The starting design is a helical minibinder of 81 residues that sits against loops and strands of a polyketide cyclase from Luteimonas. All structures and binding outcomes here are computed predictions, and none has been measured in an experiment.

Target sequence: MQLPDTIASFFAIGNGADPAGLRDCFTANAVVQDERQTHTGIAAIESWLADARAASEWRAEPFGIAGDADHPVVQVHLSGSFPGSPVTLAYRFAMVDGRIAALEIR

Starting binder: SEEEVEKQRNVLLDLVRELVKKTGNAGKAEEVAEKVEKIVEGMENYSLFPAALFVWRKIKKEDASDKDVKDVLDEIEELAQ

Structure prediction before any mutation:
Amino acid sequence: MQLPDTIASFFAIGNGADPAGLRDCFTANAVVQDERQTHTGIAAIESWLADARAASEWRAEPFGIAGDADHPVVQVHLSGSFPGSPVTLAYRFAMVDGRIAALEIR
Amino acid sequence: SEEEVEKQRNVLLDLVRELVKKTGNAGKAEEVAEKVEKIVEGMENYSLFPAALFVWRKIKKEDASDKDVKDVLDEIEELAQ
Repeated sequence: MQLPDTIASFFAIGNGADPAGLRDCFTANAVVQDERQTHTGIAAIESWLADARAASEWRAEPFGIAGDADHPVVQVHLSGSFPGSPVTLAYRFAMVDGRIAALEIR
Repeated sequence: SEEEVEKQRNVLLDLVRELVKKTGNAGKAEEVAEKVEKIVEGMENYSLFPAALFVWRKIKKEDASDKDVKDVLDEIEELAQ
């Protein structure tokens, strides 16, 4: 499956790749909405992902992409040690200049 | 998919039953699960999944109690809004 490079990097980092590139995936004031919580800015987003990694073992596996280049929606199989695994979620992105300005996980 | 939503709903309901039984109220497990089922009617995975995680975190407590059941019901009601 073909993803925009920035989005592919984001998923790779979440799945265990070197987190050093996470800040380069996002715009400076990017927003992530996950579990009805809002994380604004690079530091908050880094903490969000680190907390998610610490909470349980999981892997996010993209299997579909739709929408236009500025608002891609990626279908994801999320699997791990949590109950109900696997679950299908939609990652809804807003892109600005090839970086993630907003991500809503639904 | 309808199948995946149904799966996740059933996961949530089973977790609710487990929590209620853990608090020593096994006779109330189905009653509470039926209440939750009505509250979550029409929810999609993005709400059902966080709800299930919230219940799961309560089950993992050594001292789960009636307060935890109340907290779960309150959280699920809030997610339903």

Binder helix 1 follows the target's loop from P83 to P86 into the strand carrying V87 and T88. Along it, binder E4, K7 and Q8 hydrogen-bond to the target backbone, while V11 and L15 rest against the loop. On binder helix 3, F49 meets a hydrophobic patch of target L78, F82, V87 and L89, and W56 covers target F82 and P83. Binder N45, Y46, R57 and L79 reach target V87, R106, E35 and R36, respectively. Each mutant carries replacements in the binder and is compared with the baseline, the best design up to that point.

Is K67->E a good idea or a bad idea for predicted binding?

Result: Neither, really. Predicted binding holds steady and the baseline stays. This helix 4 position makes no lasting contact with the target as lysine or glutamate, which probably explains why reversing its charge matters so little.

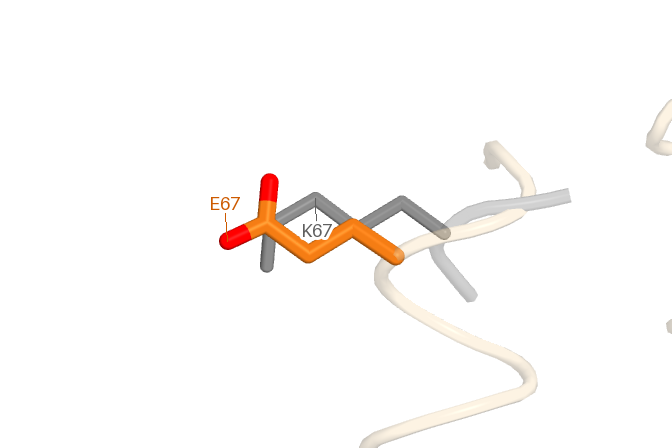
K67->E is shown with the old side chain gray and the new one orange; target residues, blue in close-ups, are too distant to appear here. Throughout, dashed lines are the polar contacts of just the one model drawn; the text goes by what most predictions agree on, which may be fewer bonds.

Is the E78->H mutant expected to be a better binder than the baseline?

Result: No, they are predicted to be on par, and the replacement is dropped. Glutamate and histidine alike only graze target R36 from helix 4, so the negative charge seems to contribute little.

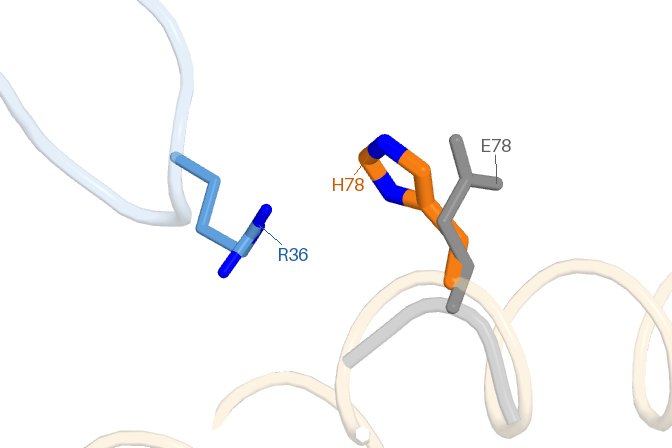
E78->H beside target R36.

Does Q8->G + P50->K make the modelled binder stick better to the target?

Result: No, computed binding stays roughly where it was, and neither replacement is kept. Glycine on helix 1 gives up the glutamine's hydrogen bonds to the backbone of target G84 and P86. On helix 3, where proline only brushed target E35, lysine lies against it and forms a salt bridge with target D34. Binder Y46 gains a hydrogen bond to that aspartate, while binder R57 loses its salt bridge to target E35. The gains and losses may cancel.

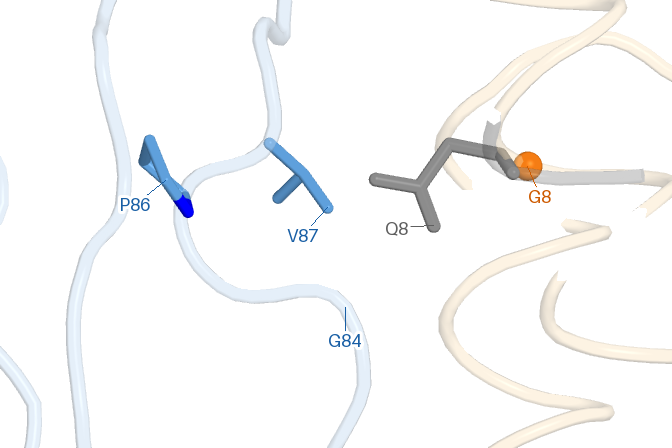
Q8->G with target G84, P86 and V87.

Does E78->D help or hurt predicted binding?

Result: Neither, in the prediction, so the baseline stands. The shorter acid remains at the fringe of target R36, and a new contact between binder K7 and target G84 brings no evident benefit.

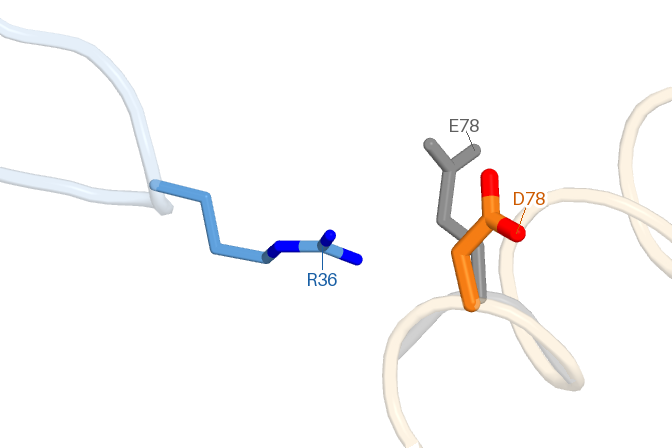
E78->D near target R36.

In which bin does the prediction put K7->N + F49->W: stronger binder, weaker binder or no change?

Result: A far weaker predicted binder, and the pair is discarded. In the baseline, K7 hydrogen-bonds to the backbone of target P86 and F49 fills the hydrophobic patch. The mutant cannot be placed reliably on the target, so its contacts are unknown. Asparagine may be too short or tryptophan too bulky, but their effects cannot be separated.

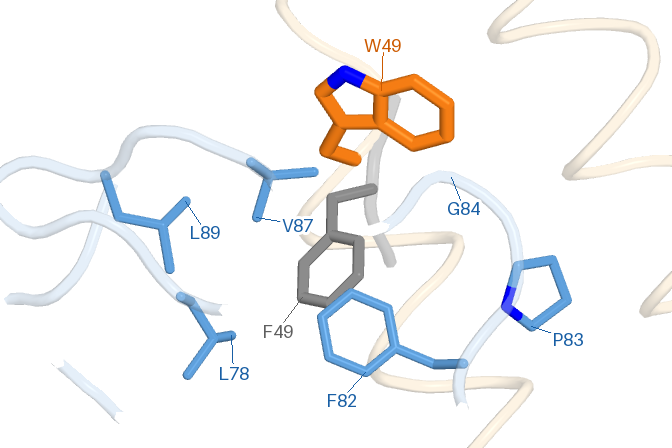
F49->W among target L78, F82, P83, G84, V87 and L89.

V11->T + P50->S: good idea or bad idea for modelled binding?

Result: Good idea. Predicted affinity rises, and this mutant becomes the baseline. Threonine, similar in shape to valine, keeps the contacts with target P83 and G84, and serine only skims target E35, as proline did. The gains appear at binder Y46, which now touches target L89 and hydrogen-bonds to target D34 and the E35 backbone. Removing a proline may let helix 3 settle more favorably, although neither replacement is tested alone.

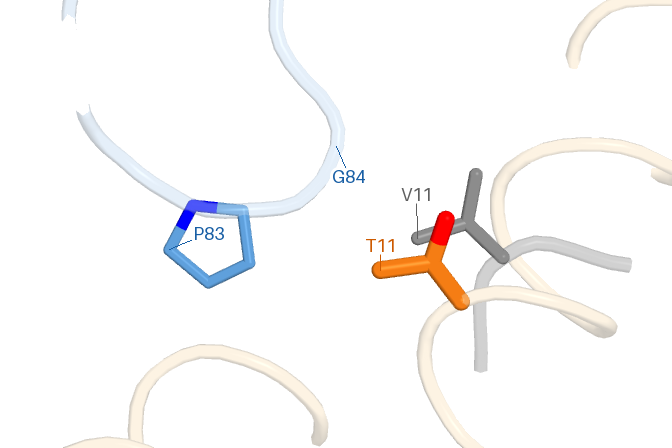
V11->T against target P83 and G84.

Is the L79->K version predicted to bind better than the baseline?

Result: No, the two are computed to be about equal, and leucine stays. Leucine on helix 4 leans on target R36, whereas lysine hardly reaches it. Binder E75 loses its salt bridge to that arginine while binder S50 gains a hydrogen bond to target E35, possibly an even trade.

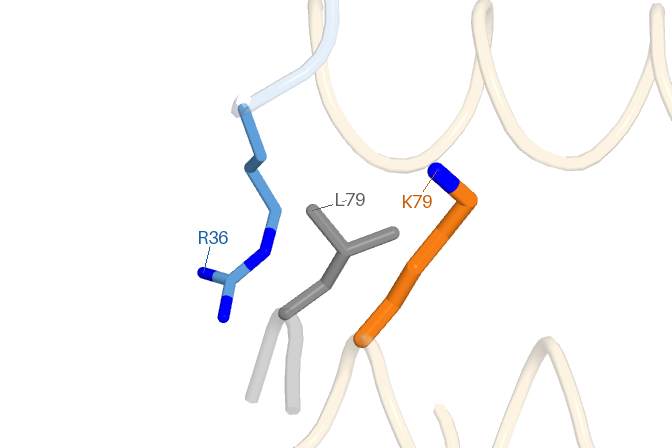
L79->K next to target R36.

Does E4->Q tighten the binder's predicted hold on the target?

Result: No, modelled binding is much the same, and E4 is retained. The glutamate, early in helix 1, lies against target V87 and T88 and hydrogen-bonds to both the backbone and side chain of T88. Glutamine keeps only the backbone bond, while binder K7 adds one to the backbone of target S85. The negative charge itself therefore seems dispensable.

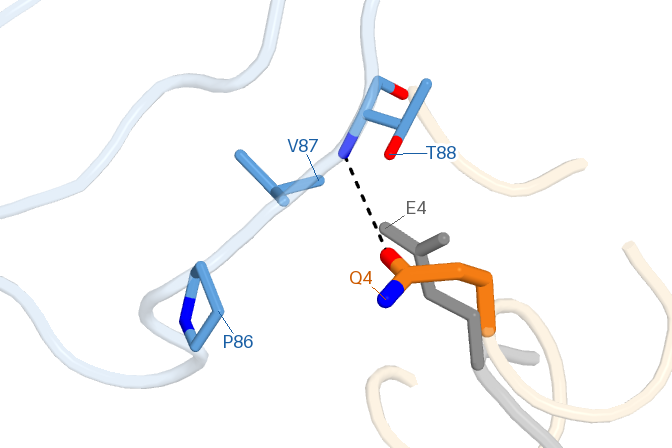
E4->Q with target P86, V87 and T88.

Is E4->I + L79->M expected to help or hurt?

Result: It hurts predicted binding badly and is not carried forward. Isoleucine touches target T88, but its side chain cannot form the glutamate's hydrogen bonds. Binder Q8 and T11 also lose hold of target G84, and methionine makes less contact with target R36 than leucine did. A loosened helix 1 is a plausible cause, though either replacement could contribute.

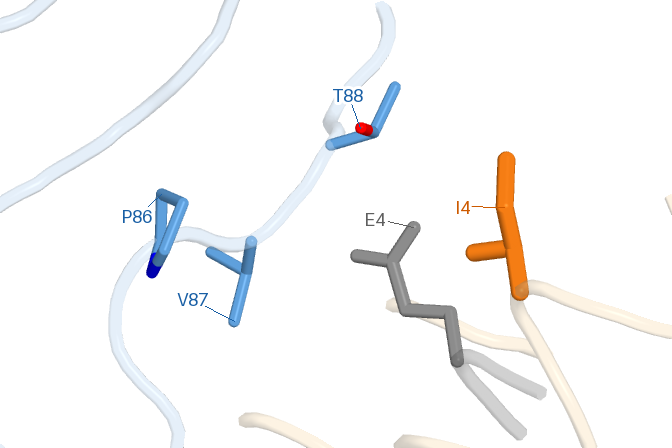
E4->I alongside target P86, V87 and T88.

Does L15->H sort as a stronger binder, a weaker binder or no change in the prediction?

Result: A much weaker binder, as computed, so L15 remains. This helix 1 leucine rests on target P83, and with histidine no dependable bound arrangement emerges. The nonpolar proline ring probably needs a hydrophobic partner, a role the more polar histidine fills poorly.

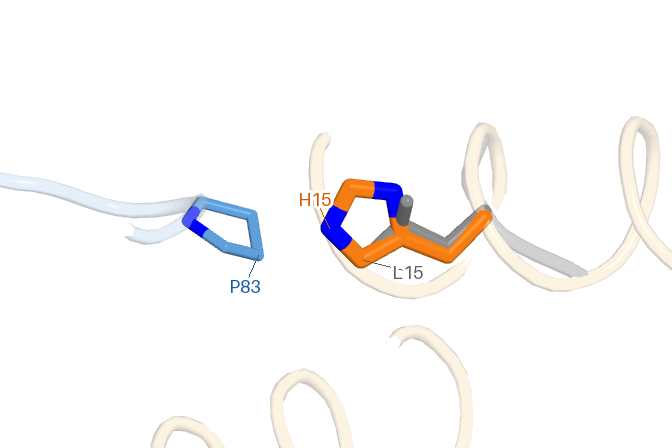
L15->H near target P83, with the mutant laid onto the baseline's pose.

Would E78->L be a good or a bad idea for computed affinity?

Result: Neither. Expected affinity is steady and the baseline is unchanged. In this baseline E78 does lie against target R36, and leucine does likewise, suggesting that the contact has no need of an acid.

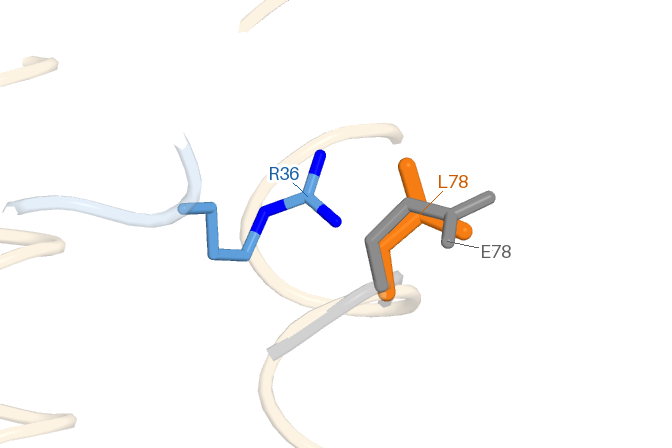
E78->L beside target R36.

Is the E4->F mutant a better predicted binder than the baseline?

Result: No, it is modelled as a poorer binder and is set aside. The ring keeps contact with target V87, but the hydrogen bonds to target T88 vanish, and binder T11 parts from target G84. Nonpolar contact apparently cannot substitute for polar bonding to this strand.

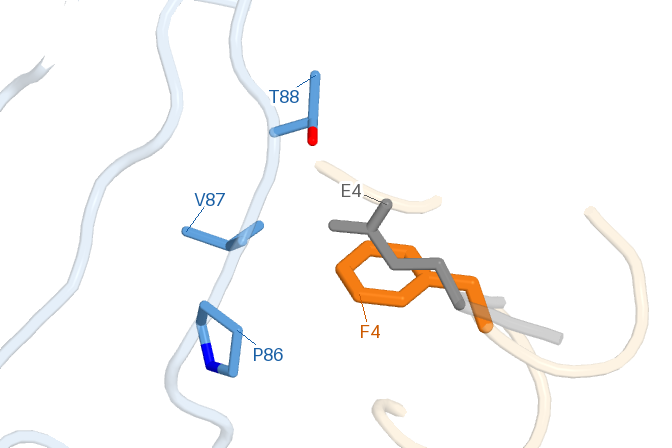
E4->F with target P86, V87 and T88.

Is E4->Y expected to make the binder stick better?

Result: No, it makes predicted binding worse, and glutamate stays. Tyrosine only glances off target H77 and T88, and binder Q8 no longer nestles against target G84. Its hydroxyl can form hydrogen bonds, but the large, rigid ring probably holds it in the wrong place to reproduce the glutamate's.

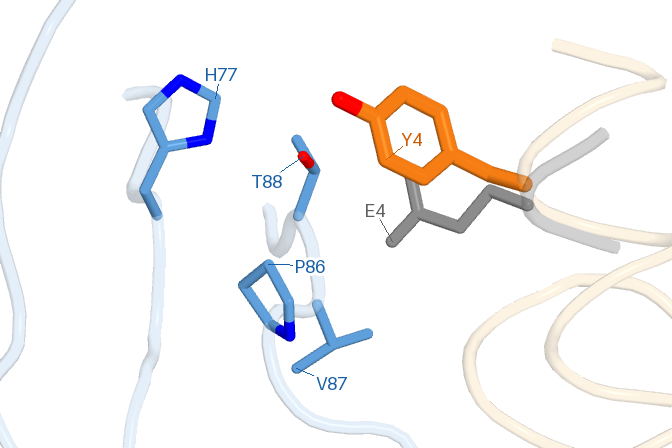
E4->Y with target H77, P86, V87 and T88.

Does S47->K help or hurt in the modelled complex?

Result: It helps predicted binding, and the mutant is the new baseline. Neither side chain has a stable target contact from this helix 3 position. Next door, binder Y46 exchanges its hydrogen bonds to target D34 and E35 for one to target R106 and leaves target L89, while binder S50 settles against target E35. Lysine may suit the nearby target acids at a distance, but the contacts do not clearly explain the gain.

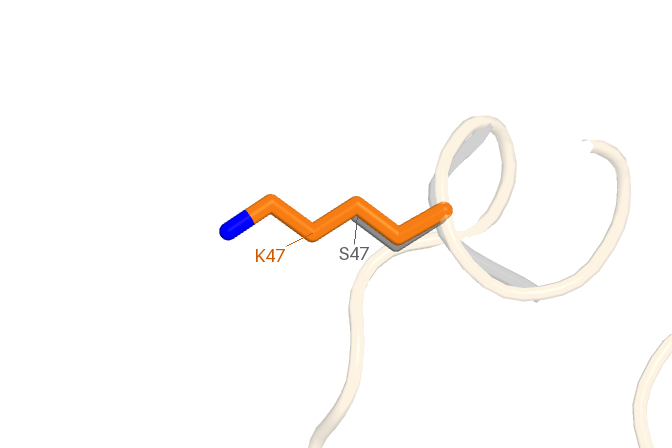
S47->K, with no target residue near enough to draw.

Where does L15->R + E75->Y fall in the prediction: stronger, weaker or unchanged?

Result: Predicted binding is far weaker, and both replacements are rejected. The pair removes the leucine that covers target P83 and the helix 4 glutamate that forms a salt bridge with target R36. The mutant's placement is too uncertain to read new contacts. The outcome echoes L15->H, but the tyrosine may share the blame.

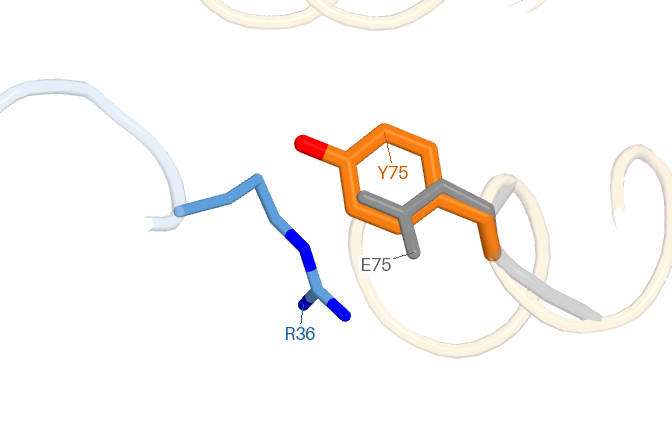
E75->Y near target R36, with the mutant superimposed on the baseline's pose.

For predicted binding, is E4->P a good idea or a bad one?

Result: Bad idea; computed binding drops and the baseline holds. Proline keeps none of the glutamate's contacts with target V87 and T88. Binder K7 and Q8 also lose their hydrogen bonds to the backbone of target P86 and G84, although binder K60 gains one to the backbone of target A55. As with the aromatic replacements, losing the bonds to target T88 is a likely cause.

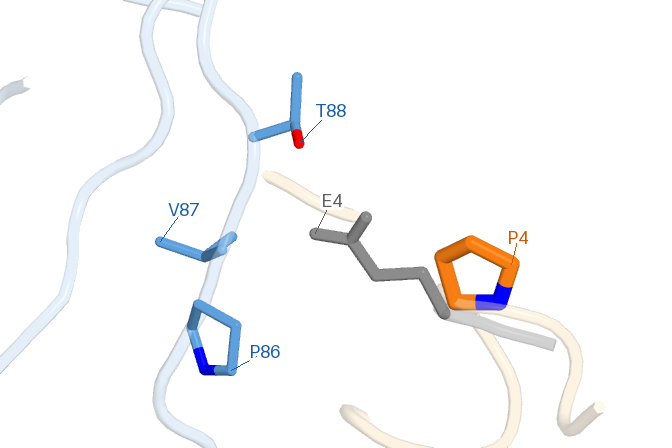
E4->P facing target P86, V87 and T88.

With K47 now in place, is the L79->K version a better predicted binder than the baseline?

Result: Yes, it is computed to be the better binder, and it is kept. Where leucine leaned on target R36, lysine now forms a salt bridge with target E35. Binder S50 gains a hydrogen bond to the same acid, and binder E44 pairs with target R106. These gains seem to outweigh two close approaches of like charges, binder K79 to target R36 and binder E75 to target E35. The same replacement was neutral before S47->K, so its benefit appears to depend on that background.

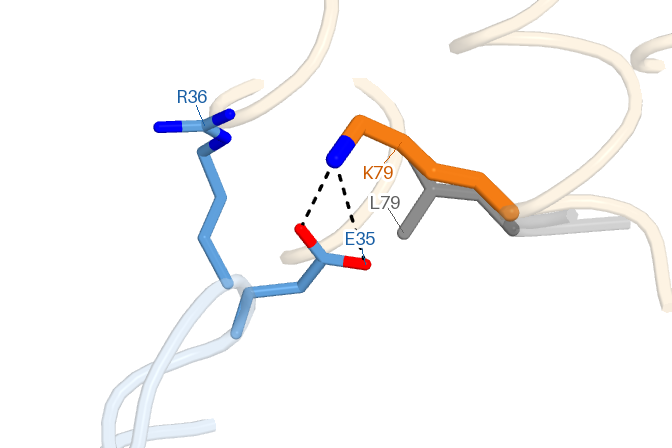
L79->K with target E35 and R36.

The best design overall carries V11->T + S47->K + P50->S + L79->K. It is predicted to bind far better than the starting design, and its interface is modelled with confidence.

Final binder: SEEEVEKQRNTLLDLVRELVKKTGNAGKAEEVAEKVEKIVEGMENYKLFSAALFVWRKIKKEDASDKDVKDVLDEIEEKAQ

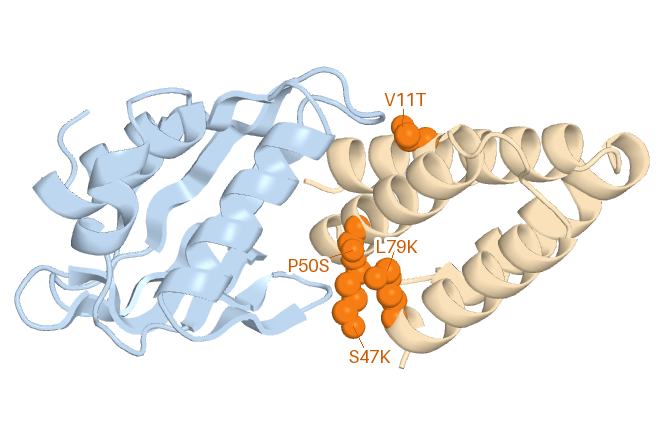
The whole final complex, with the target pale blue, the binder pale orange and the side chains that differ from the start as orange spheres.

Along helix 1, the predictions favor a flexible polar side chain at binder position 4, glutamate or glutamine, that can hydrogen-bond to the backbone of target T88. They also favor leucine at position 15 against target P83, with threonine at 11 fitting beside it. On helix 3, the best design keeps F49 on the hydrophobic patch and L53 and W56 on target F82, though none is tested alone. Around target E35, the preferred binder combination is lysine at 47, serine at 50 and lysine at 79, all of which contact that acid in the final complex. Binder E44 and E75 supply opposite charges for target R106 and R36, while positions 67 and 78 tolerate the replacements tried.

The predictions argue against phenylalanine, tyrosine or proline at binder position 4 and histidine at 15. They also strongly disfavor K7->N + F49->W, E4->I + L79->M and L15->R + E75->Y, without showing how much of each loss belongs to either partner.